# Fitting a minibinder to a Nocardia DUF4254 protein

The surface this binder covers is a largely nonpolar patch of helices, edged by loops and arginines, on a DUF4254 domain-containing protein from Nocardia. All structures and binding effects here come from computation and have not been measured in a laboratory.

Target sequence: MTKTRIAGMHATRTDIEAGAVLPTSLELLRAVRGHSVDAAGGPLARLVSSYALRLAELHATDISKMAYTDIRPSCDNILDRLETLLTAALPHLPAEDIRAIGRTIERIARASVELHRALRHLGGADDRVRLMCRQTAALADHYTDLTRPAALRQPWLPRA

Starting binder, 76 residues: FSEKVKKAIKKLIKNYKKTGIKNKKVEKTFKKIEKGELTVREILLFLIILMDLMYFRGNKKVVRIIRETIEKILAD

Binder helix 3 lies across target P43, L85, A88 and A89, while helix 4 meets target L47, Y51 and R54. Each step mutates the best design so far, initially this starting binder, and is compared with it.

## Step 1: M51E and Y55E

Together, M51E and Y55E bring a large predicted loss. Both original helix 3 side chains rest on target P43, and the variant has no reliable pose. A proline ring cannot compensate nearby charges, so it probably makes a poor partner for glutamates.

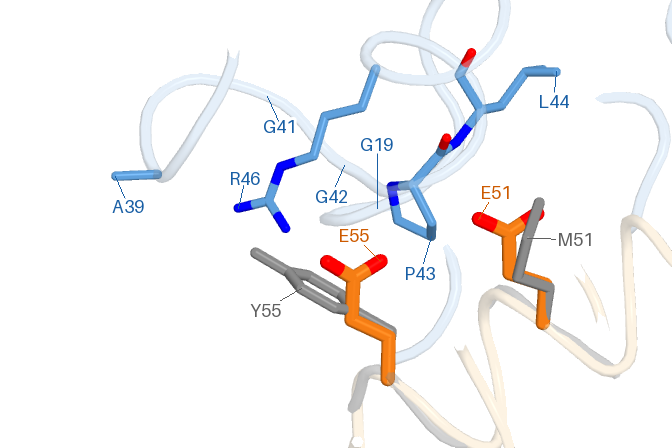
Binder M51E and Y55E overlaid on the earlier pose near target P43, with old side chains gray, new ones orange and target residues blue. Each close-up shows one of several predicted models, with close polar atoms joined by dashes; the text follows the consensus of the predictions, so the two can differ.

## Step 2: F56Y, E71P and L74V

With F56Y, E71P and L74V, predicted affinity is far lower. Binder F56 originally touches target D15 and I16, E71 pairs with target R54, and L74 nestles among target Y51, R81, T84 and L85. The model cannot place the variant confidently. Proline may disrupt helix 4, and valine may be too short to replace leucine.

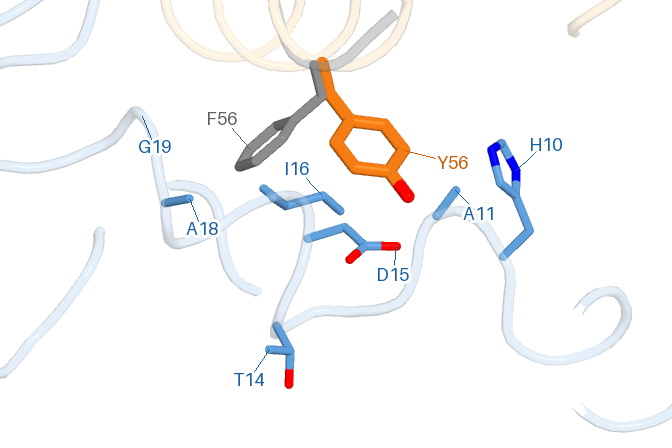
Binder F56Y overlaid on the earlier pose near target D15 and I16.

## Step 3: R57E and E71D

The R57E and E71D variant ranks much lower. Binder R57 has no lasting target contact, whereas E71 lies against target L47 and forms a salt bridge with target R54. Aspartate keeps the charge but is shorter and less suited to helices. With no dependable pose, the cause remains open.

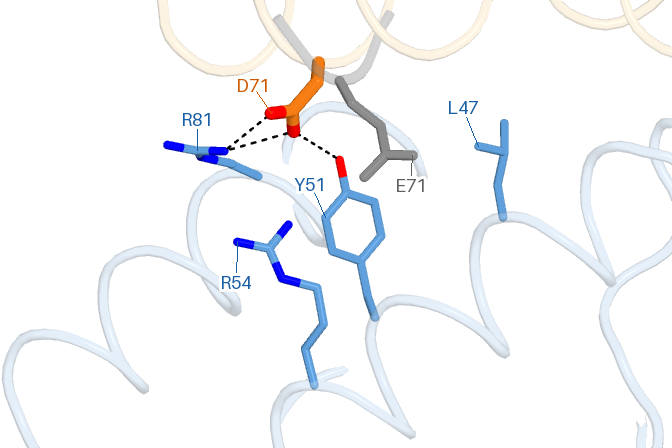
Binder E71D near target L47 and R54.

## Step 4: R41H and M51D

R41H with M51D is predicted to destabilize the complex greatly. The original helix 3 residues cover target A88 and P43, respectively, and the variant's placement is uncertain. As in step 1, an acid beside the proline is a plausible culprit, though histidine may contribute.

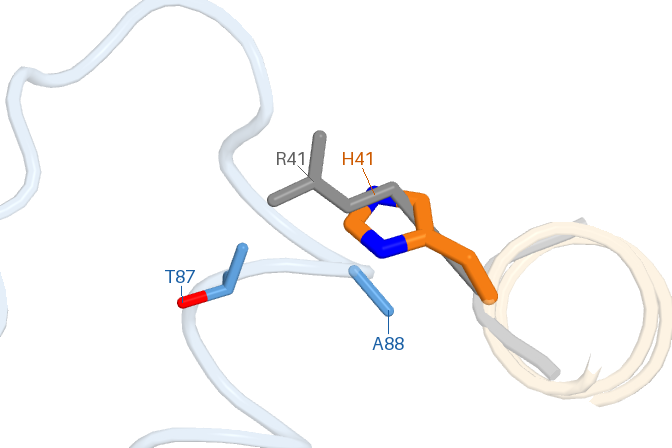
Binder R41H overlaid on the earlier pose near target T87 and A88.

## Step 5: R41Q and F56Y

Combining R41Q and F56Y yields a predicted gain. The binder shifts: Q41 only grazes target T87 and A88, where arginine rested on A88, and Y56 brushes target R13, T14 and I16, where phenylalanine lay against D15 and I16. These light contacts do not explain the gain. Both mutations are carried forward.

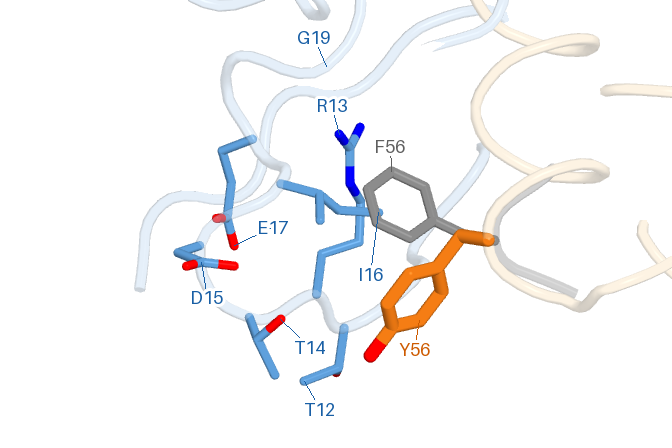
Binder F56Y near target R13, T14 and I16.

## Step 6: L44Y and I49R

L44Y and I49R are expected to reduce affinity sharply. In helix 3, binder L44 sits on target A88 and I49 on target W156. No convincing pose emerges for the variant. Tyrosine may crowd the close fit against alanine, while arginine brings charge into a nonpolar contact.

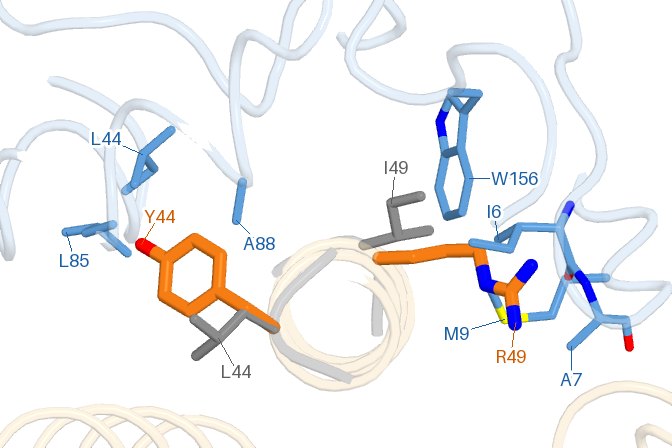
Binder L44Y and I49R overlaid on the earlier pose near target A88 and W156.

## Step 7: E27K, D52Y and R67M

Predicted affinity is far higher with E27K, D52Y and R67M. Binder D52 formed a salt bridge with target R13. In a shifted pose, Y52 instead fits among target G41, P43, L44, W156, L157 and P158, hydrogen bonding to the backbone of target G41 and L44. Tyrosine suits such a site, offering a ring for nonpolar neighbors and a hydroxyl for the backbone.

Binder R67 touched target L47 and hydrogen bonded to target S50, but lay near the like charge of target R54; neutral M67 rests on target P43. Position 27, in helix 2, makes no stable contact before or after. Y52 seems the likeliest contributor, although it is not tested alone. All three mutations are carried forward.

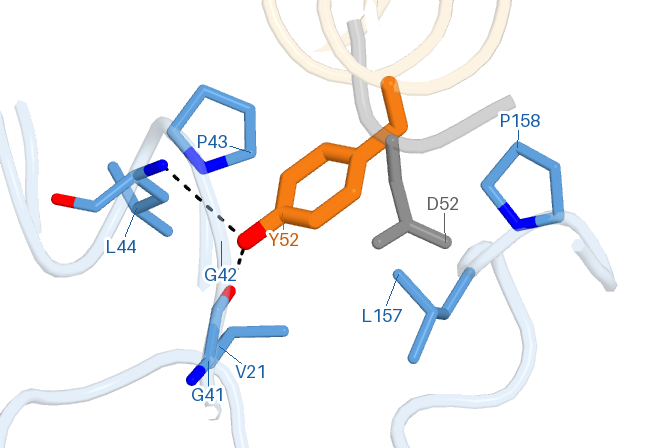
Binder D52Y among target G41, P43, L44, L157 and P158.

## Step 8: L44S, Y55N and L74F

A large predicted loss follows L44S, Y55N and L74F. Binder L44 covers target A88, Y55 covers target G42 and P43, and L74 fits beside target Y51 and L85. The variant's pose is unresolved. Serine and asparagine offer less nonpolar surface, and phenylalanine may overfill the leucine's space.

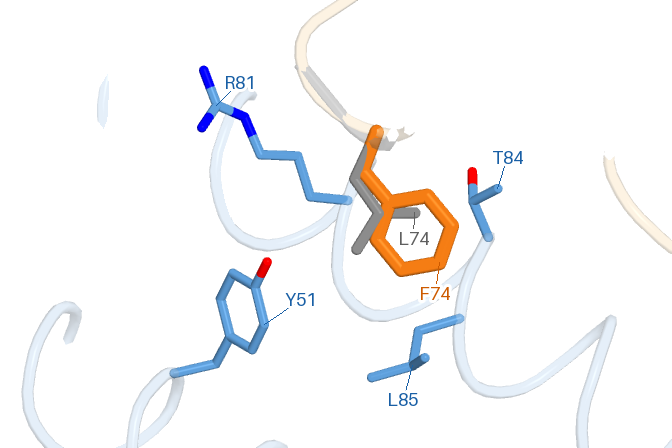
Binder L74F overlaid on the earlier pose near target Y51, R81, T84 and L85.

## Step 9: I48K and A75D

I48K with A75D ranks far lower. Binder I48 is surrounded by target L44, L85, A89 and W156, while A75, in helix 4, just reaches target R81. The variant cannot be placed reliably. Burying lysine in that hydrophobic cluster probably costs more than an aspartate near arginine could recover.

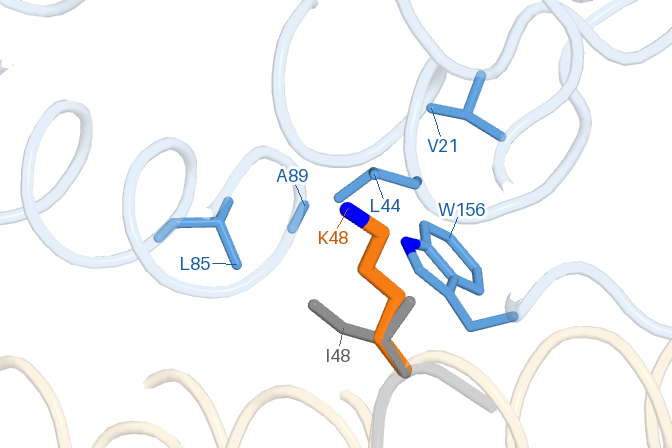
Binder I48K overlaid on the earlier pose among target L44, L85, A89 and W156.

## Step 10: Q41N and M51F

Q41N and M51F lower predicted affinity substantially. The shorter binder N41 still touches target A88 but loses glutamine's hydrogen bond to its backbone. Binder F51 spreads beyond target P43 to G42 and R46. The pose moves and binder Y52 loses its backbone hydrogen bonds, suggesting that the added bulk may unseat its neighbor.

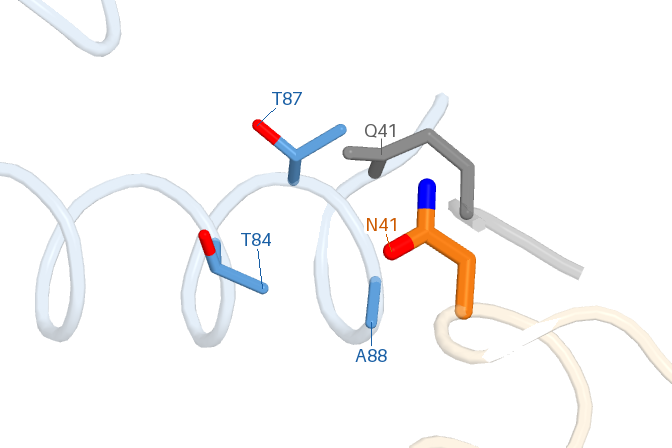
Binder Q41N near target T87 and A88.

## Step 11: L53H, M67R and E71V

L53H, M67R and E71V leave predicted affinity about the same. Binder H53 keeps leucine's contact with target P158, and position 67 moves from target P43 to L47. Binder V71 only skims target L47 and Y51, giving up the salt bridge to R54. That bridge appears dispensable here, and restoring R67 carries no obvious cost in this combination. The step 7 design is retained.

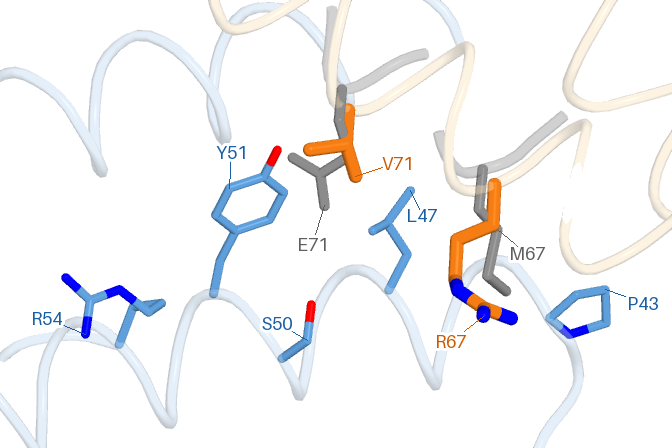
Binder M67R and E71V near target P43, L47, Y51 and R54.

## Step 12: Y52S and Y55I

The pair Y52S and Y55I is predicted to destabilize the complex severely. Binder S52 touches only target P43, giving up tyrosine's wider packing and backbone hydrogen bonds, and the pose shifts. Binder I55 keeps target G42 and P43 and adds R46, so the vacated Y52 site is the likelier cause.

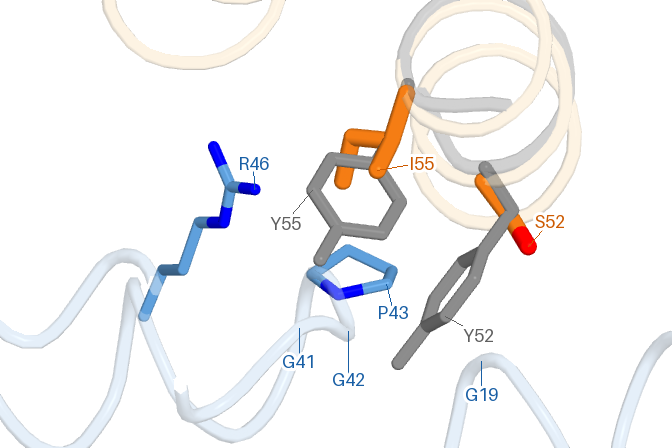
Binder Y52S and Y55I near target G41, G42, P43 and R46, with the old binder overlaid on the new pose.

## Step 13: Y55W and I66T

With Y55W and I66T, the design ranks about level. Binder W55 covers target G42 and P43 just as tyrosine does, and position 66 in helix 4 has no persistent contact either way. Either ring seems adequate for this surface. Neither mutation is kept.

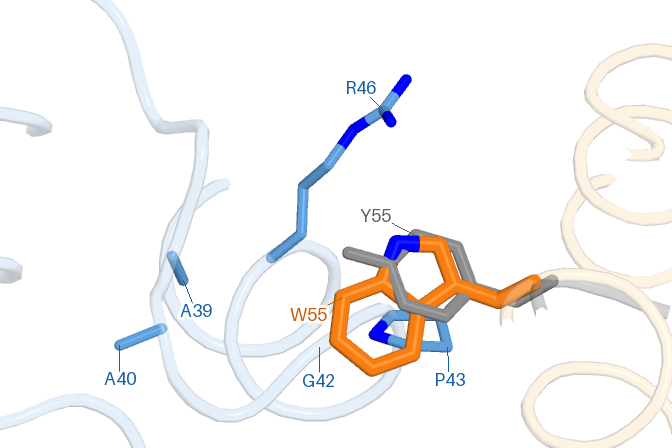
Binder Y55W beside target G42 and P43.

## Step 14: M51I and M67L

M51I and M67L are expected to reduce affinity. Binder I51 stays on target P43, but L67 leaves it for target L47, and binder Y55 loses touch with target G42. Since position 67 also moves in step 11 without a net penalty, replacing flexible M51 with a branched residue may matter more.

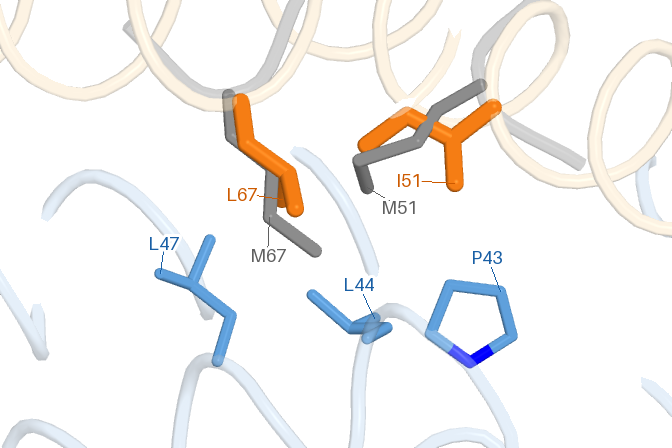
Binder M51I and M67L near target P43 and L47.

## Step 15: L45M, I48Q and I49F

The outcome of L45M, I48Q and I49F is a large predicted loss. All three original helix 3 residues press against target W156. Now binder M45 turns to target A88, and F49 scarcely reaches the tryptophan. Binder Q48 keeps that contact and hydrogen bonds to the backbone of target L85 and A89, but this apparently cannot offset the disturbed nonpolar packing.

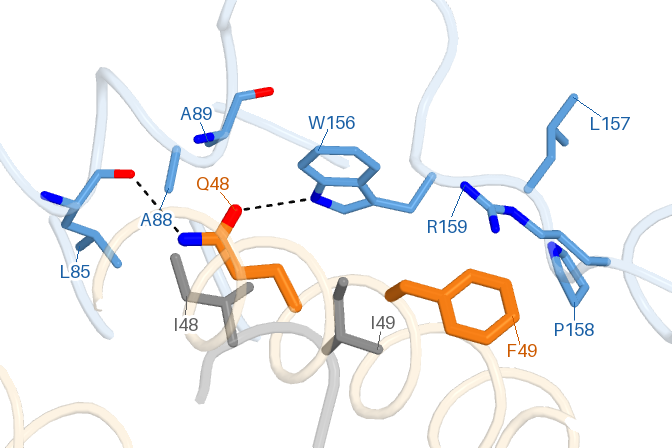
Binder I48Q and I49F near target L85, A89 and W156.

## Step 16: Y56F and E71Y

Y56F and E71Y produce no clear change in predicted affinity. Binder F56 stays against target P158, R159 and A160, without tyrosine's hydrogen bond to the P158 backbone. Binder Y71 trades the salt bridge with target R54 for contact with Y51 and a hydrogen bond to S50. Both positions seem tolerant, though the effects could cancel. The step 7 design stays.

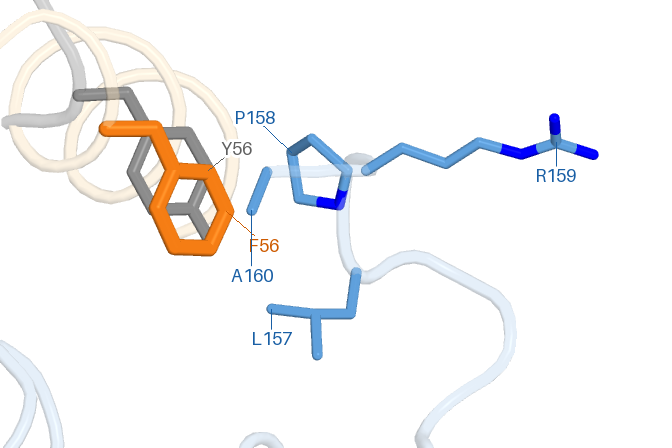
Binder Y56F beside target P158, R159 and A160.

## Step 17: I49L, L53I and A75V

The I49L, L53I and A75V variant ranks lower. Binder position 49 leaves target W156 and P158, position 53 leaves P158, and both now meet target M9. Binder V75 touches target R81 more fully than alanine. Even conservative swaps can redirect packing, and losing hold of the target's C-terminal loop plausibly explains the decline.

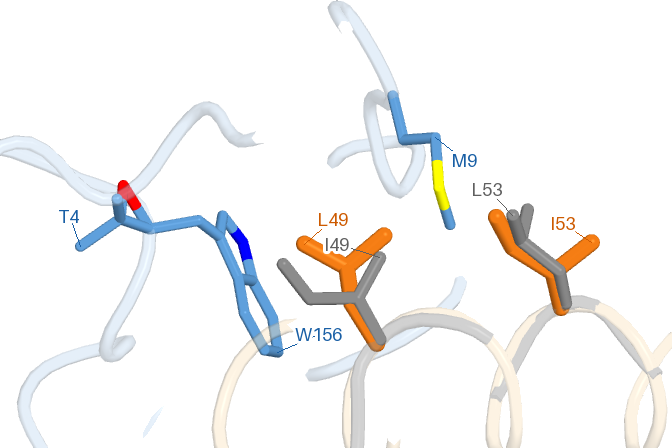
Binder I49L and L53I near target M9 and W156, with the old binder overlaid on the new pose.

## What this target wants from a binder

The best design overall comes from step 7 and carries E27K, R41Q, D52Y, F56Y and R67M. It ranks far above the start, with a confidently predicted interface.

Final binder: FSEKVKKAIKKLIKNYKKTGIKNKKVKKTFKKIEKGELTVQEILLFLIILMYLMYYRGNKKVVRIIMETIEKILAD

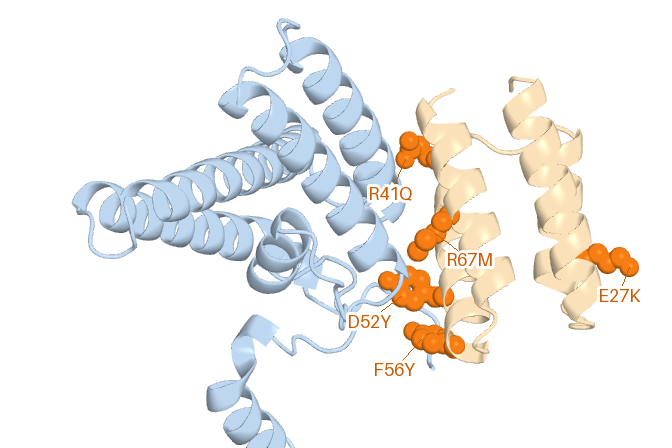
The final complex, with the target pale blue, the binder pale orange and side chains that differ from the start as orange spheres.

Because mutations come in groups, preferences at single positions are inferences. The predictions favor a mostly hydrophobic helix 3 centered on binder Y52, which fits between the target's P43 region and C-terminal loop and bonds to the backbone. They favor aliphatic binder L45, I48 and I49 against target W156, flexible M51 on target P43, and aromatic rings at binder positions 55 and 56. Binder Q41 and L44 cover target A88, while L74 fits beside target Y51 and L85.

Binder positions 53, 67 and 71 accept some variety, and the salt bridge to target R54 appears optional. The predictions argue against acids facing target P43, charged or polar residues in the cluster around target W156, a small residue at binder position 52, proline in helix 4, and size changes at binder L44 and L74.